Q: The target is YolD-like protein from Campylobacter, possibly a single domain of it: MKNDRAKIFSSFNPLSTLSKALREQERQASQKLEIDEAKAYENLEILSTLKPGDNISLTYHDGFDCIHLSGLTTQINLKLQKINIAKTEINFNDIYDITKNS

The starting minibinder is: SPLSRMISILLALMQQIINEAISSGASPSTIRRMEQLLQDVMRAVARMMEQEAEHHHHHETEEERRRRERRRRRRIFKFLWRNRIRLNAIAQ

A model of the two together, with the target as the first chain:
Amino acid sequence: MKNDRAKIFSSFNPLSTLSKALREQERQASQKLEIDEAKAYENLEILSTLKPGDNISLTYHDGFDCIHLSGLTTQINLKLQKINIAKTEINFNDIYDITKNS
Amino acid sequence: SPLSRMISILLALMQQIINEAISSGASPSTIRRMEQLLQDVMRAVARMMEQEAEHHHHHETEEERRRRERRRRRRIFKFLWRNRIRLNAIAQ
């Protein structure tokens, strides 16, 4: 039974451009939500004032799931659009919410 | 300044959109249109910054100055955010 189902899925053109596009979109679309303009402005105000050593809480999309994380900011790279918090590197574009804890 | 950092962040996000379009195989004409839009946006922001620096704000209270500065930041943010959306639309 499993082998028959695997064969059926293979015959639906797993190599087709459409199949690839659908898998790529499903991986991203499963959990990445668009934030509204007001929230984007709030997040950017915080990011634009952030310094190493600031204690923050953030929620971000890691490519698969929505993750909540808190800790001390160790690095902020505006050119690369990345923030390091503890041992995690996060792209600005993946942040849903960020607040300063202090 | 926080305004300068906000502008830098938004412009870098717009450049990332172009970089993603390149990686996804967007046509050269699409990439040229996206790059032209970003250049136009950068010039417009520079003009907006220059014009506001040239205005003389006589007899302004501290509260009025803070309100003017908040409106300025929101206006520049909205301009950049709207053009980020336009840039994404070109990529599709």

A: All structures and outcomes here are model-based predictions, untested by experiment.

Q: In the binder's first helix, Ile9 packs against target Leu44, Leu47, Ser48, Leu78 and Phe92. Is Ile9→Leu expected to enhance or reduce affinity?

A: Expected to reduce it sharply, with no reliable pose. Leucine is equally large and hydrophobic but branches farther from the backbone, so this patch probably demands a particular shape.

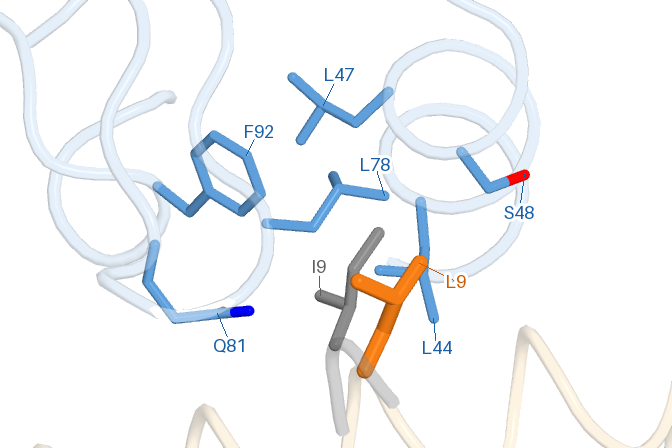
Ile9→Leu beside target Leu44, Leu78 and Phe92, with the old side chain gray, the new one orange and target residues blue. These views use one predicted model apiece and draw its polar contacts as dashes; the discussion ignores those that don't recur across predictions.

Q: Next door, binder Leu10 rests on target Leu44. Does Leu10→Gly make the predicted association less stable?

A: Yes, much less stable, and the binder's placement becomes uncertain. Glycine removes the hydrophobic side chain and may also loosen the helix.

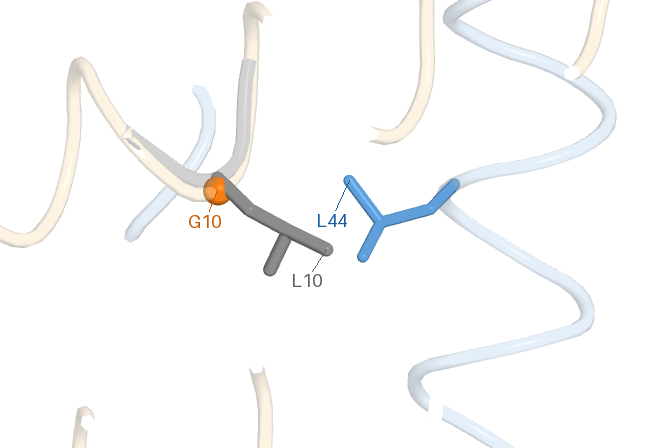
Leu10→Gly near target Leu44, overlaid on the starting pose.

Q: Met6, in the same binder helix, grazes target Tyr41 and Ser48. Is the Met6→Leu variant predicted to be a poorer binder than the template, the best design so far?

A: Yes, a poorer binder, without a dependable pose. Such light contacts hardly explain that, though flexible methionine may fit where branched leucine cannot.

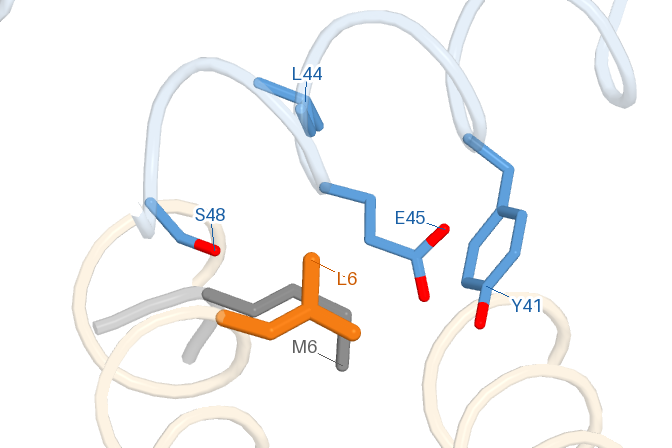
Met6→Leu beside target Tyr41, Leu44, Glu45 and Ser48.

Q: Returning to binder Leu10 and its contact with target Leu44, can the Leu10→Arg variant out-bind the template in the predictions?

A: No, it falls far short and has no clear docking position. Arginine supplies bulk but adds charge. Taken with glycine, this suggests the position needs a nonpolar side chain.

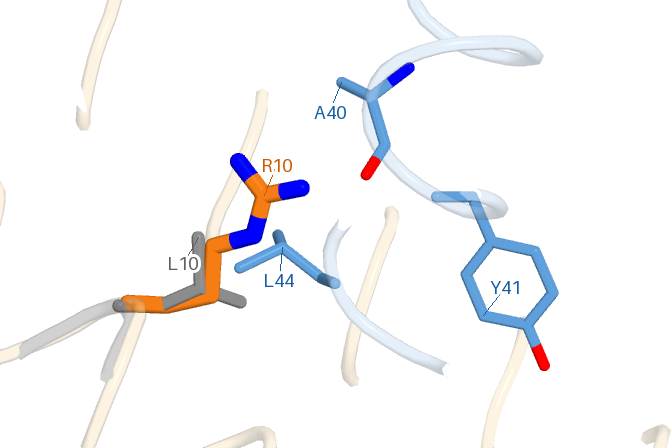
Leu10→Arg near target Ala40, Tyr41 and Leu44, overlaid on the starting pose.

Q: Phe77, in the binder's third helix, lies against Glu37, Ala40, Tyr41 and Leu44 of a target helix. What would you expect from Phe77→Pro?

A: Expect much weaker binding, likely. No convincing complex emerges. Proline gives up the broad aromatic face and probably distorts the helix too.

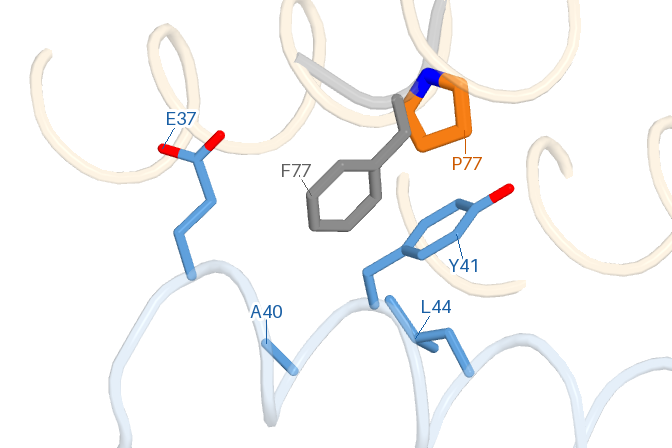
Phe77→Pro near target Glu37, Ala40, Tyr41 and Leu44, overlaid on the starting pose.

Q: At that same contact, is Phe77→His expected to enhance or reduce affinity?

A: Expected to reduce it greatly, again leaving the pose unresolved. Histidine keeps a flat ring, but a smaller, more polar one that presumably covers this largely nonpolar surface poorly.

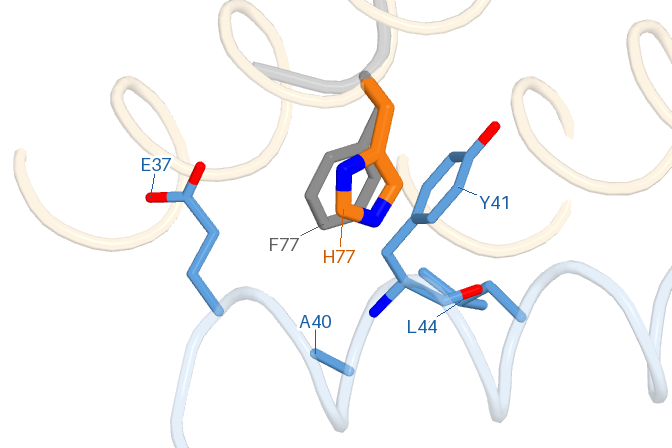
Phe77→His near target Glu37, Ala40, Tyr41 and Leu44, overlaid on the starting pose.

Q: Binder Ile9 and Phe77 both touch target Leu44, while binder Arg84 hydrogen-bonds to target Asn93. Does Ile9→Val + Phe77→Val + Arg84→Ser make the predicted association less stable?

A: Yes, far less stable, with no trustworthy arrangement. All three side chains shrink, plausibly costing both packing and polar reach, but no single change can be blamed.

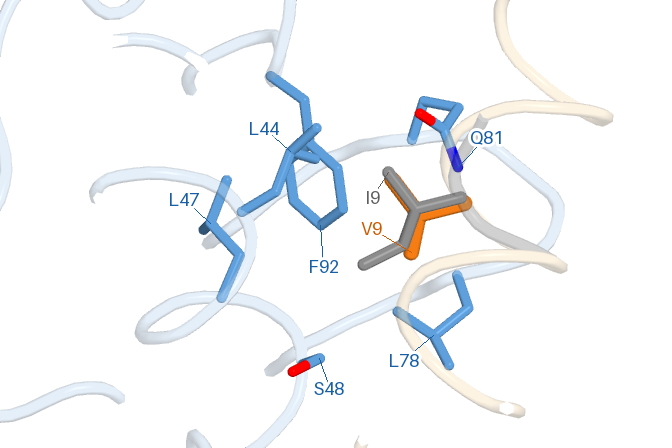
Ile9→Val near target Leu44, Leu78 and Phe92, overlaid on the starting pose.

Q: Leu13, in the binder's first helix, contacts target Gln81 and Asn93. Is the Leu13→Met variant predicted to be a poorer binder than the template?

A: No, it is a better binder and becomes the template. Met13 brushes target Leu44, Gln81, Phe92 and Asn93, and binder Ile9 gains a backbone hydrogen bond to target Gln81. The longer, unbranched side chain may reach toward the hydrophobic patch while letting the helix settle.

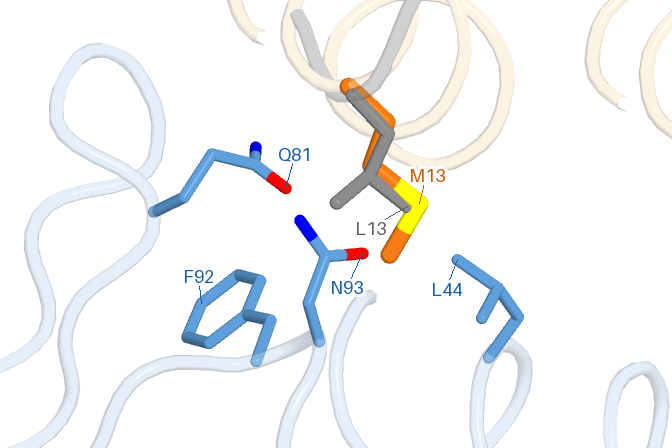
Leu13→Met beside target Leu44, Gln81, Phe92 and Asn93.

Q: Neighboring binder Ala12 sits against Gln81, on a target strand. Can the Ala12→Ser variant out-bind the new template in the predictions?

A: No, it ties, and alanine stays. Ser12 touches target Lys79 and makes a backbone hydrogen bond with Gln81, but binder Ile9 loses its own bond to Gln81 and its contact with target Leu47. The gains and losses may cancel.

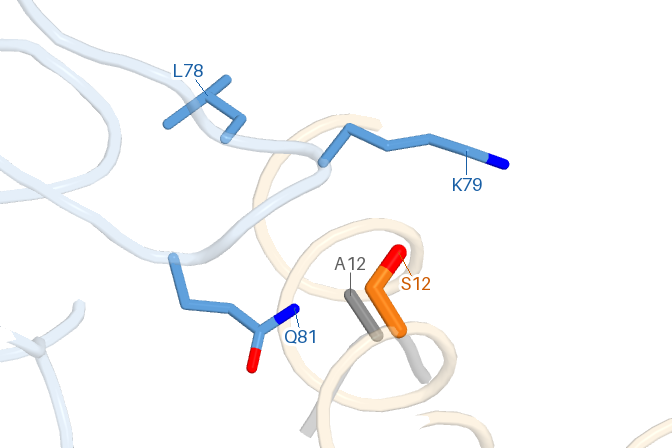
Ala12→Ser beside target Leu78, Lys79 and Gln81.

Q: Binder Ile9 occupies the patch around target Leu44, and binder Arg74 and Phe77 both lean on target Tyr41. What would you expect from Ile9→Val + Arg74→Asn + Phe77→Tyr?

A: Expect far weaker binding, with no settled pose. Valine could leave a gap, asparagine has less reach, and tyrosine adds a hydroxyl that may fit badly. Their effects cannot be separated.

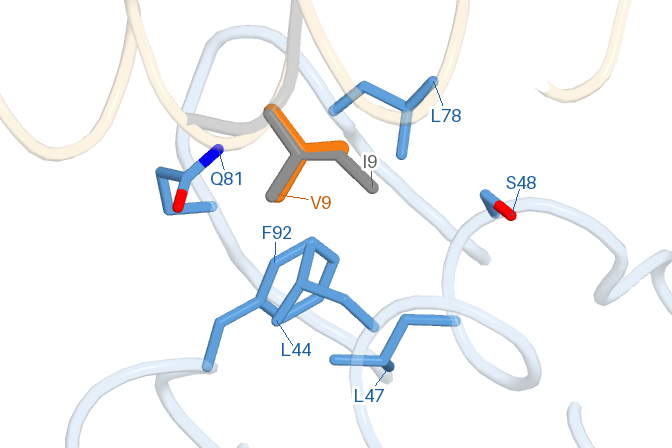
Ile9→Val near target Leu44, Leu78 and Phe92, overlaid on the template's pose.

Q: Binder His55 is in a loop with no lasting target contact, Arg74 rests on target Tyr41, and Lys78 skims target Glu37. Is His55→Gln + Arg74→Lys + Lys78→Arg expected to enhance or reduce affinity?

A: Expected to enhance it, and all three enter the template. Gln55 stays clear of the target, Lys74 still lies on Tyr41, and Arg78 packs against Glu37 and forms a salt bridge with it. Binder Arg84 also pairs with target Glu34. Better charge pairing is a plausible reason, though no change is tried alone.

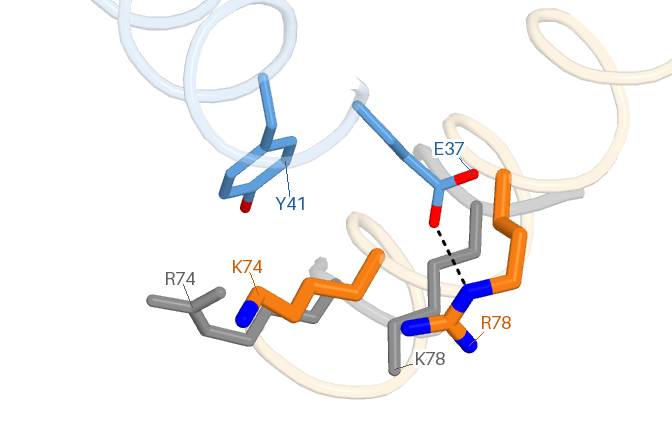
Arg74→Lys + Lys78→Arg beside target Glu37 and Tyr41.

Q: At the start of the binder's first helix, Pro2 touches target Thr49. Does Pro2→Ile make the predicted association less stable?

A: No, it becomes more stable, so Ile2 joins the template. It keeps the Thr49 contact, while binder Arg70 gains a salt bridge to target Glu45 and binder Phe77 loses its packing on Glu37. Isoleucine may seat the helix end differently, but the local contacts don't explain the gain.

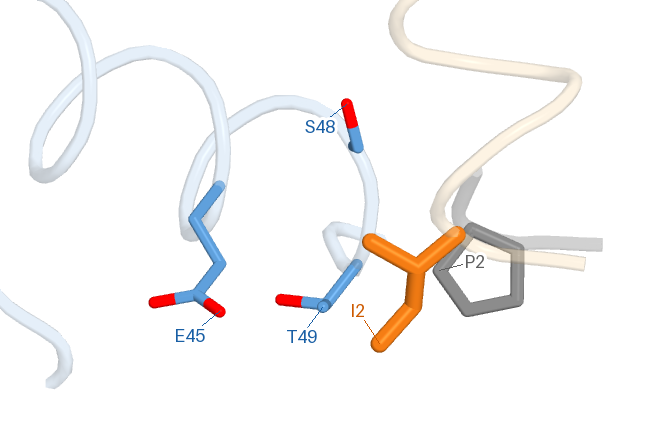
Pro2→Ile beside target Glu45, Ser48 and Thr49.

Q: Binder Ala12 now has both packing and a backbone hydrogen bond with target Gln81. Is the Ala12→Ser variant predicted to be a poorer binder than this template?

A: No, an equivalent binder, so alanine remains. Ser12 only grazes target Lys79 and Gln81, and binder Gln16 loses its hydrogen bond to Gln81. The position seems to accept either small residue.

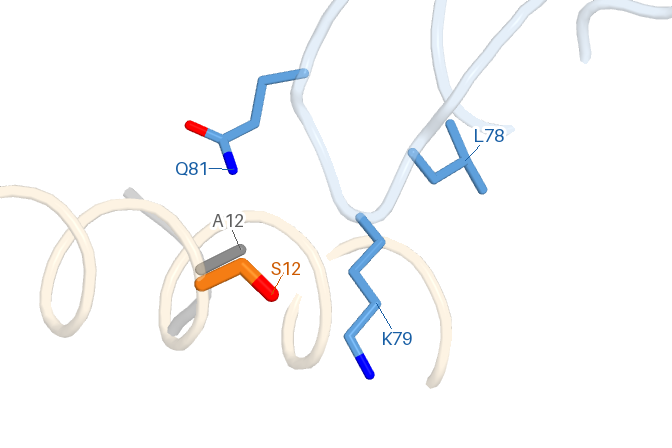
Ala12→Ser beside target Leu78, Lys79 and Gln81.

Q: Besides that bond from Gln16, the binder has Phe77 on target Ala40, Tyr41 and Leu44, and Arg78 on target Glu37. Can the Gln16→His + Phe77→Lys + Arg78→Thr variant out-bind the template in the predictions?

A: No, it falls well short, by a wide margin, and cannot be placed reliably. Putting charge on Phe77's nonpolar footprint is a likely cost, but disturbing the Gln81 and Glu37 contacts could also contribute.

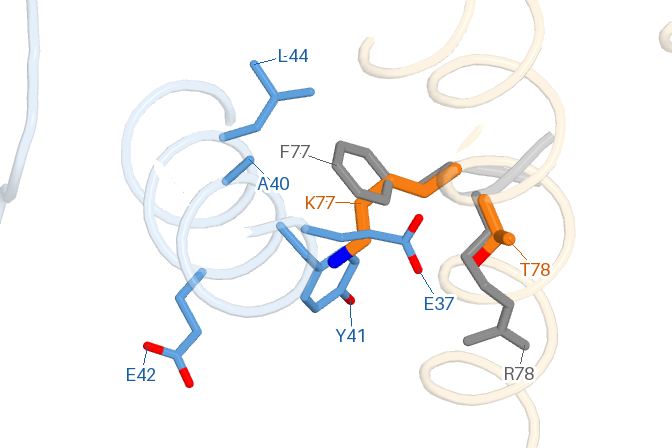
Phe77→Lys + Arg78→Thr near target Glu37, Ala40, Tyr41 and Leu44, overlaid on the template's pose.

Q: In the binder's third helix, Arg73 hydrogen-bonds to target Tyr41 and pairs with Glu45, Trp81 covers target Glu37 and Ala40, and Arg82 forms a salt bridge with Glu37. What would you expect from Arg73→Gly + Trp81→Arg + Arg82→Glu?

A: Expect much weaker binding, probably, with the complex poorly defined. Together they remove two arginines and a large ring and put a negative charge near Glu37. Any of these could be responsible.

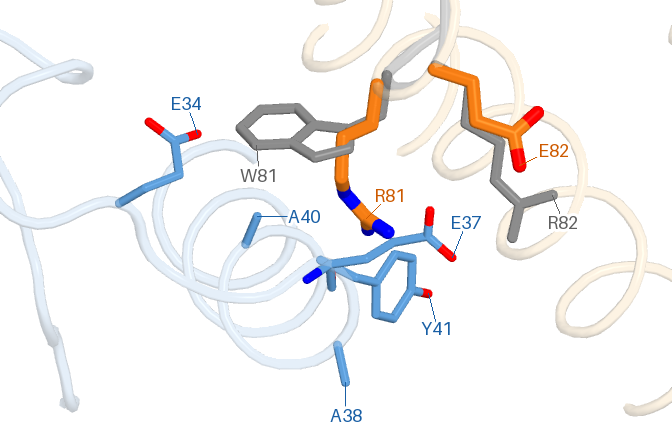
Trp81→Arg + Arg82→Glu near target Glu34, Glu37, Ala40 and Tyr41, overlaid on the template's pose.

Q: Binder Phe77 still spans target Ala40, Tyr41 and Leu44. Is Phe77→Leu expected to enhance or reduce affinity?

A: Expected to reduce it greatly. Leu77 retains only Tyr41. The binder's first helix gains contacts with target Glu45, Leu47 and Ser48, but loses contacts with Thr49 and Leu78 and the Ala12 backbone bond to Gln81. Hydrophobicity alone seems insufficient: proline, histidine and leucine all lack phenylalanine's broad nonpolar ring.

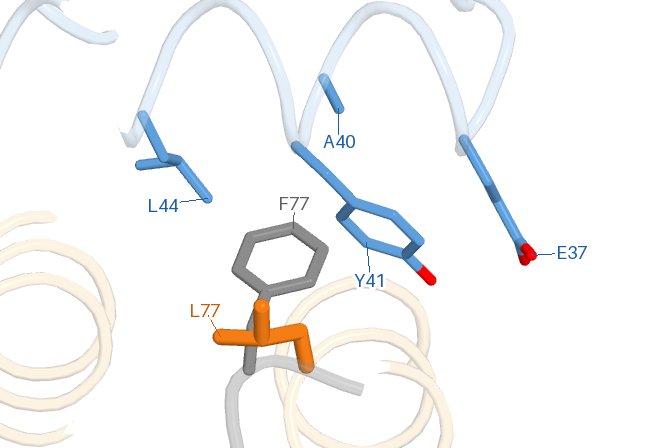
Phe77→Leu beside target Glu37, Ala40, Tyr41 and Leu44.

Q: Binder Ser4 and Asn19, in the first helix, and binder Asp40, in the second, make no persistent target contact. Does Ser4→Glu + Asn19→Asp + Asp40→Glu make the predicted association less stable?

A: No, stability is about the same, and the template is unchanged. The new residues also stay off the target, which probably explains the tolerance, although binder Ala12 loses its packing on target Gln81 and Gln16 its hydrogen bond there.

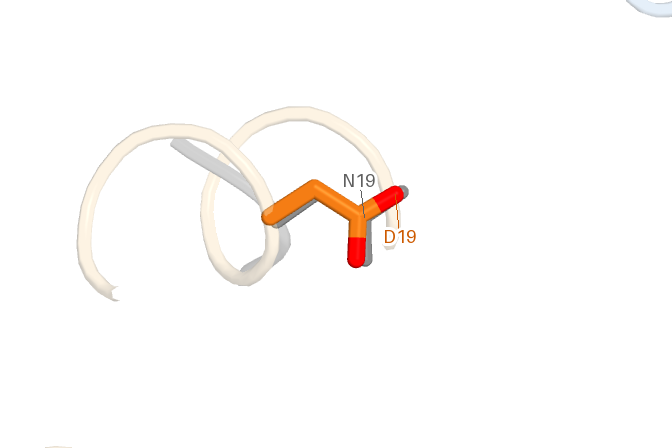
Asn19→Asp, with no target residue close enough to be drawn.

Q: Glu54, in the binder's second helix, also makes no regular contact with the target. Is the Glu54→Ala variant predicted to be a poorer binder than the template?

A: No, an equivalent binder, and it is not carried forward. Binder Phe77 regains contact with target Glu37, but Ala54 remains outside the interface, where the lost charge apparently matters little.

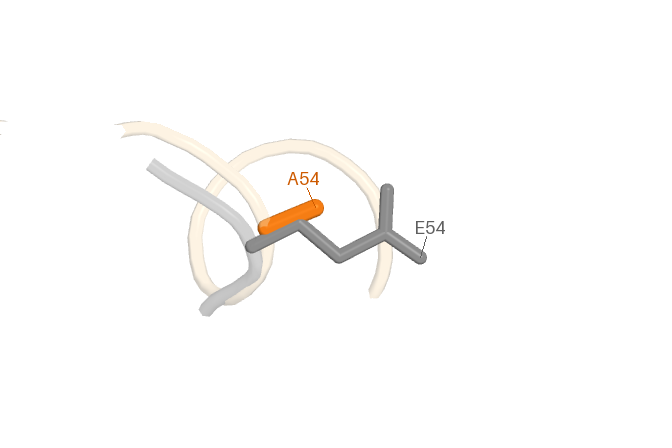
Glu54→Ala, with no target residue close enough to be drawn.

Q: Which design is best overall?

A: The one carrying Pro2→Ile + Leu13→Met + His55→Gln + Arg74→Lys + Lys78→Arg. It is predicted to bind far better than the starting design, with a confidently modelled interface: SILSRMISILLAMMQQIINEAISSGASPSTIRRMEQLLQDVMRAVARMMEQEAEQHHHHETEEERRRRERRRRKRIFRFLWRNRIRLNAIAQ

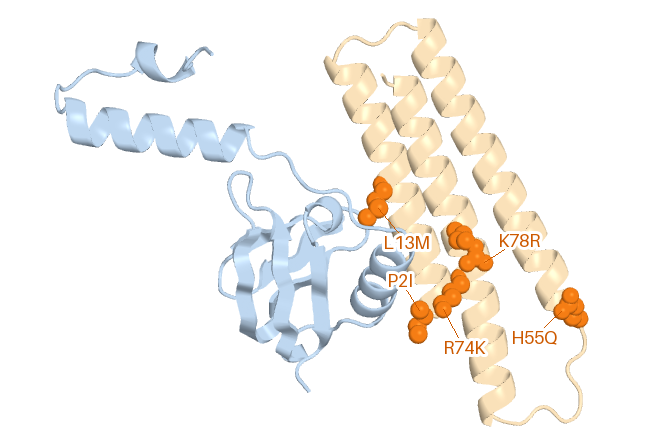
The final complex, with the target pale blue, the binder pale orange and the changed side chains as orange spheres.

Q: What does this target want from a binder?

A: The predictions favor closely fitted nonpolar side chains from two helices meeting over target Leu44. The first helix supplies Ile9 against target Leu44, Leu78 and Phe92, Leu10 against Leu44, and flexible methionines at 6 and 13. Ile2 is preferred to proline beside target Thr49, and position 12 takes alanine or serine. Binder Arg5 and Gln16 add hydrogen bonds to the target's Ser48 backbone and Gln81.

The third helix supplies Phe77 across target Ala40, Tyr41 and Leu44, with Trp81 and Lys74 packing nearby. Its arginines complement the target's acidic residues: Arg70 and Arg73 meet Glu45, Arg78 and Arg82 meet Glu37, and Arg84 meets Glu34. Their individual worth is less certain, since none is changed alone.

The predictions disfavor replacing Phe77, putting glycine or charge at position 10, and even the conservative switch to leucine at 6 or 9. The changes tried at binder positions 4, 19, 40 and 54, off the interface, appear tolerated but bring no expected gain.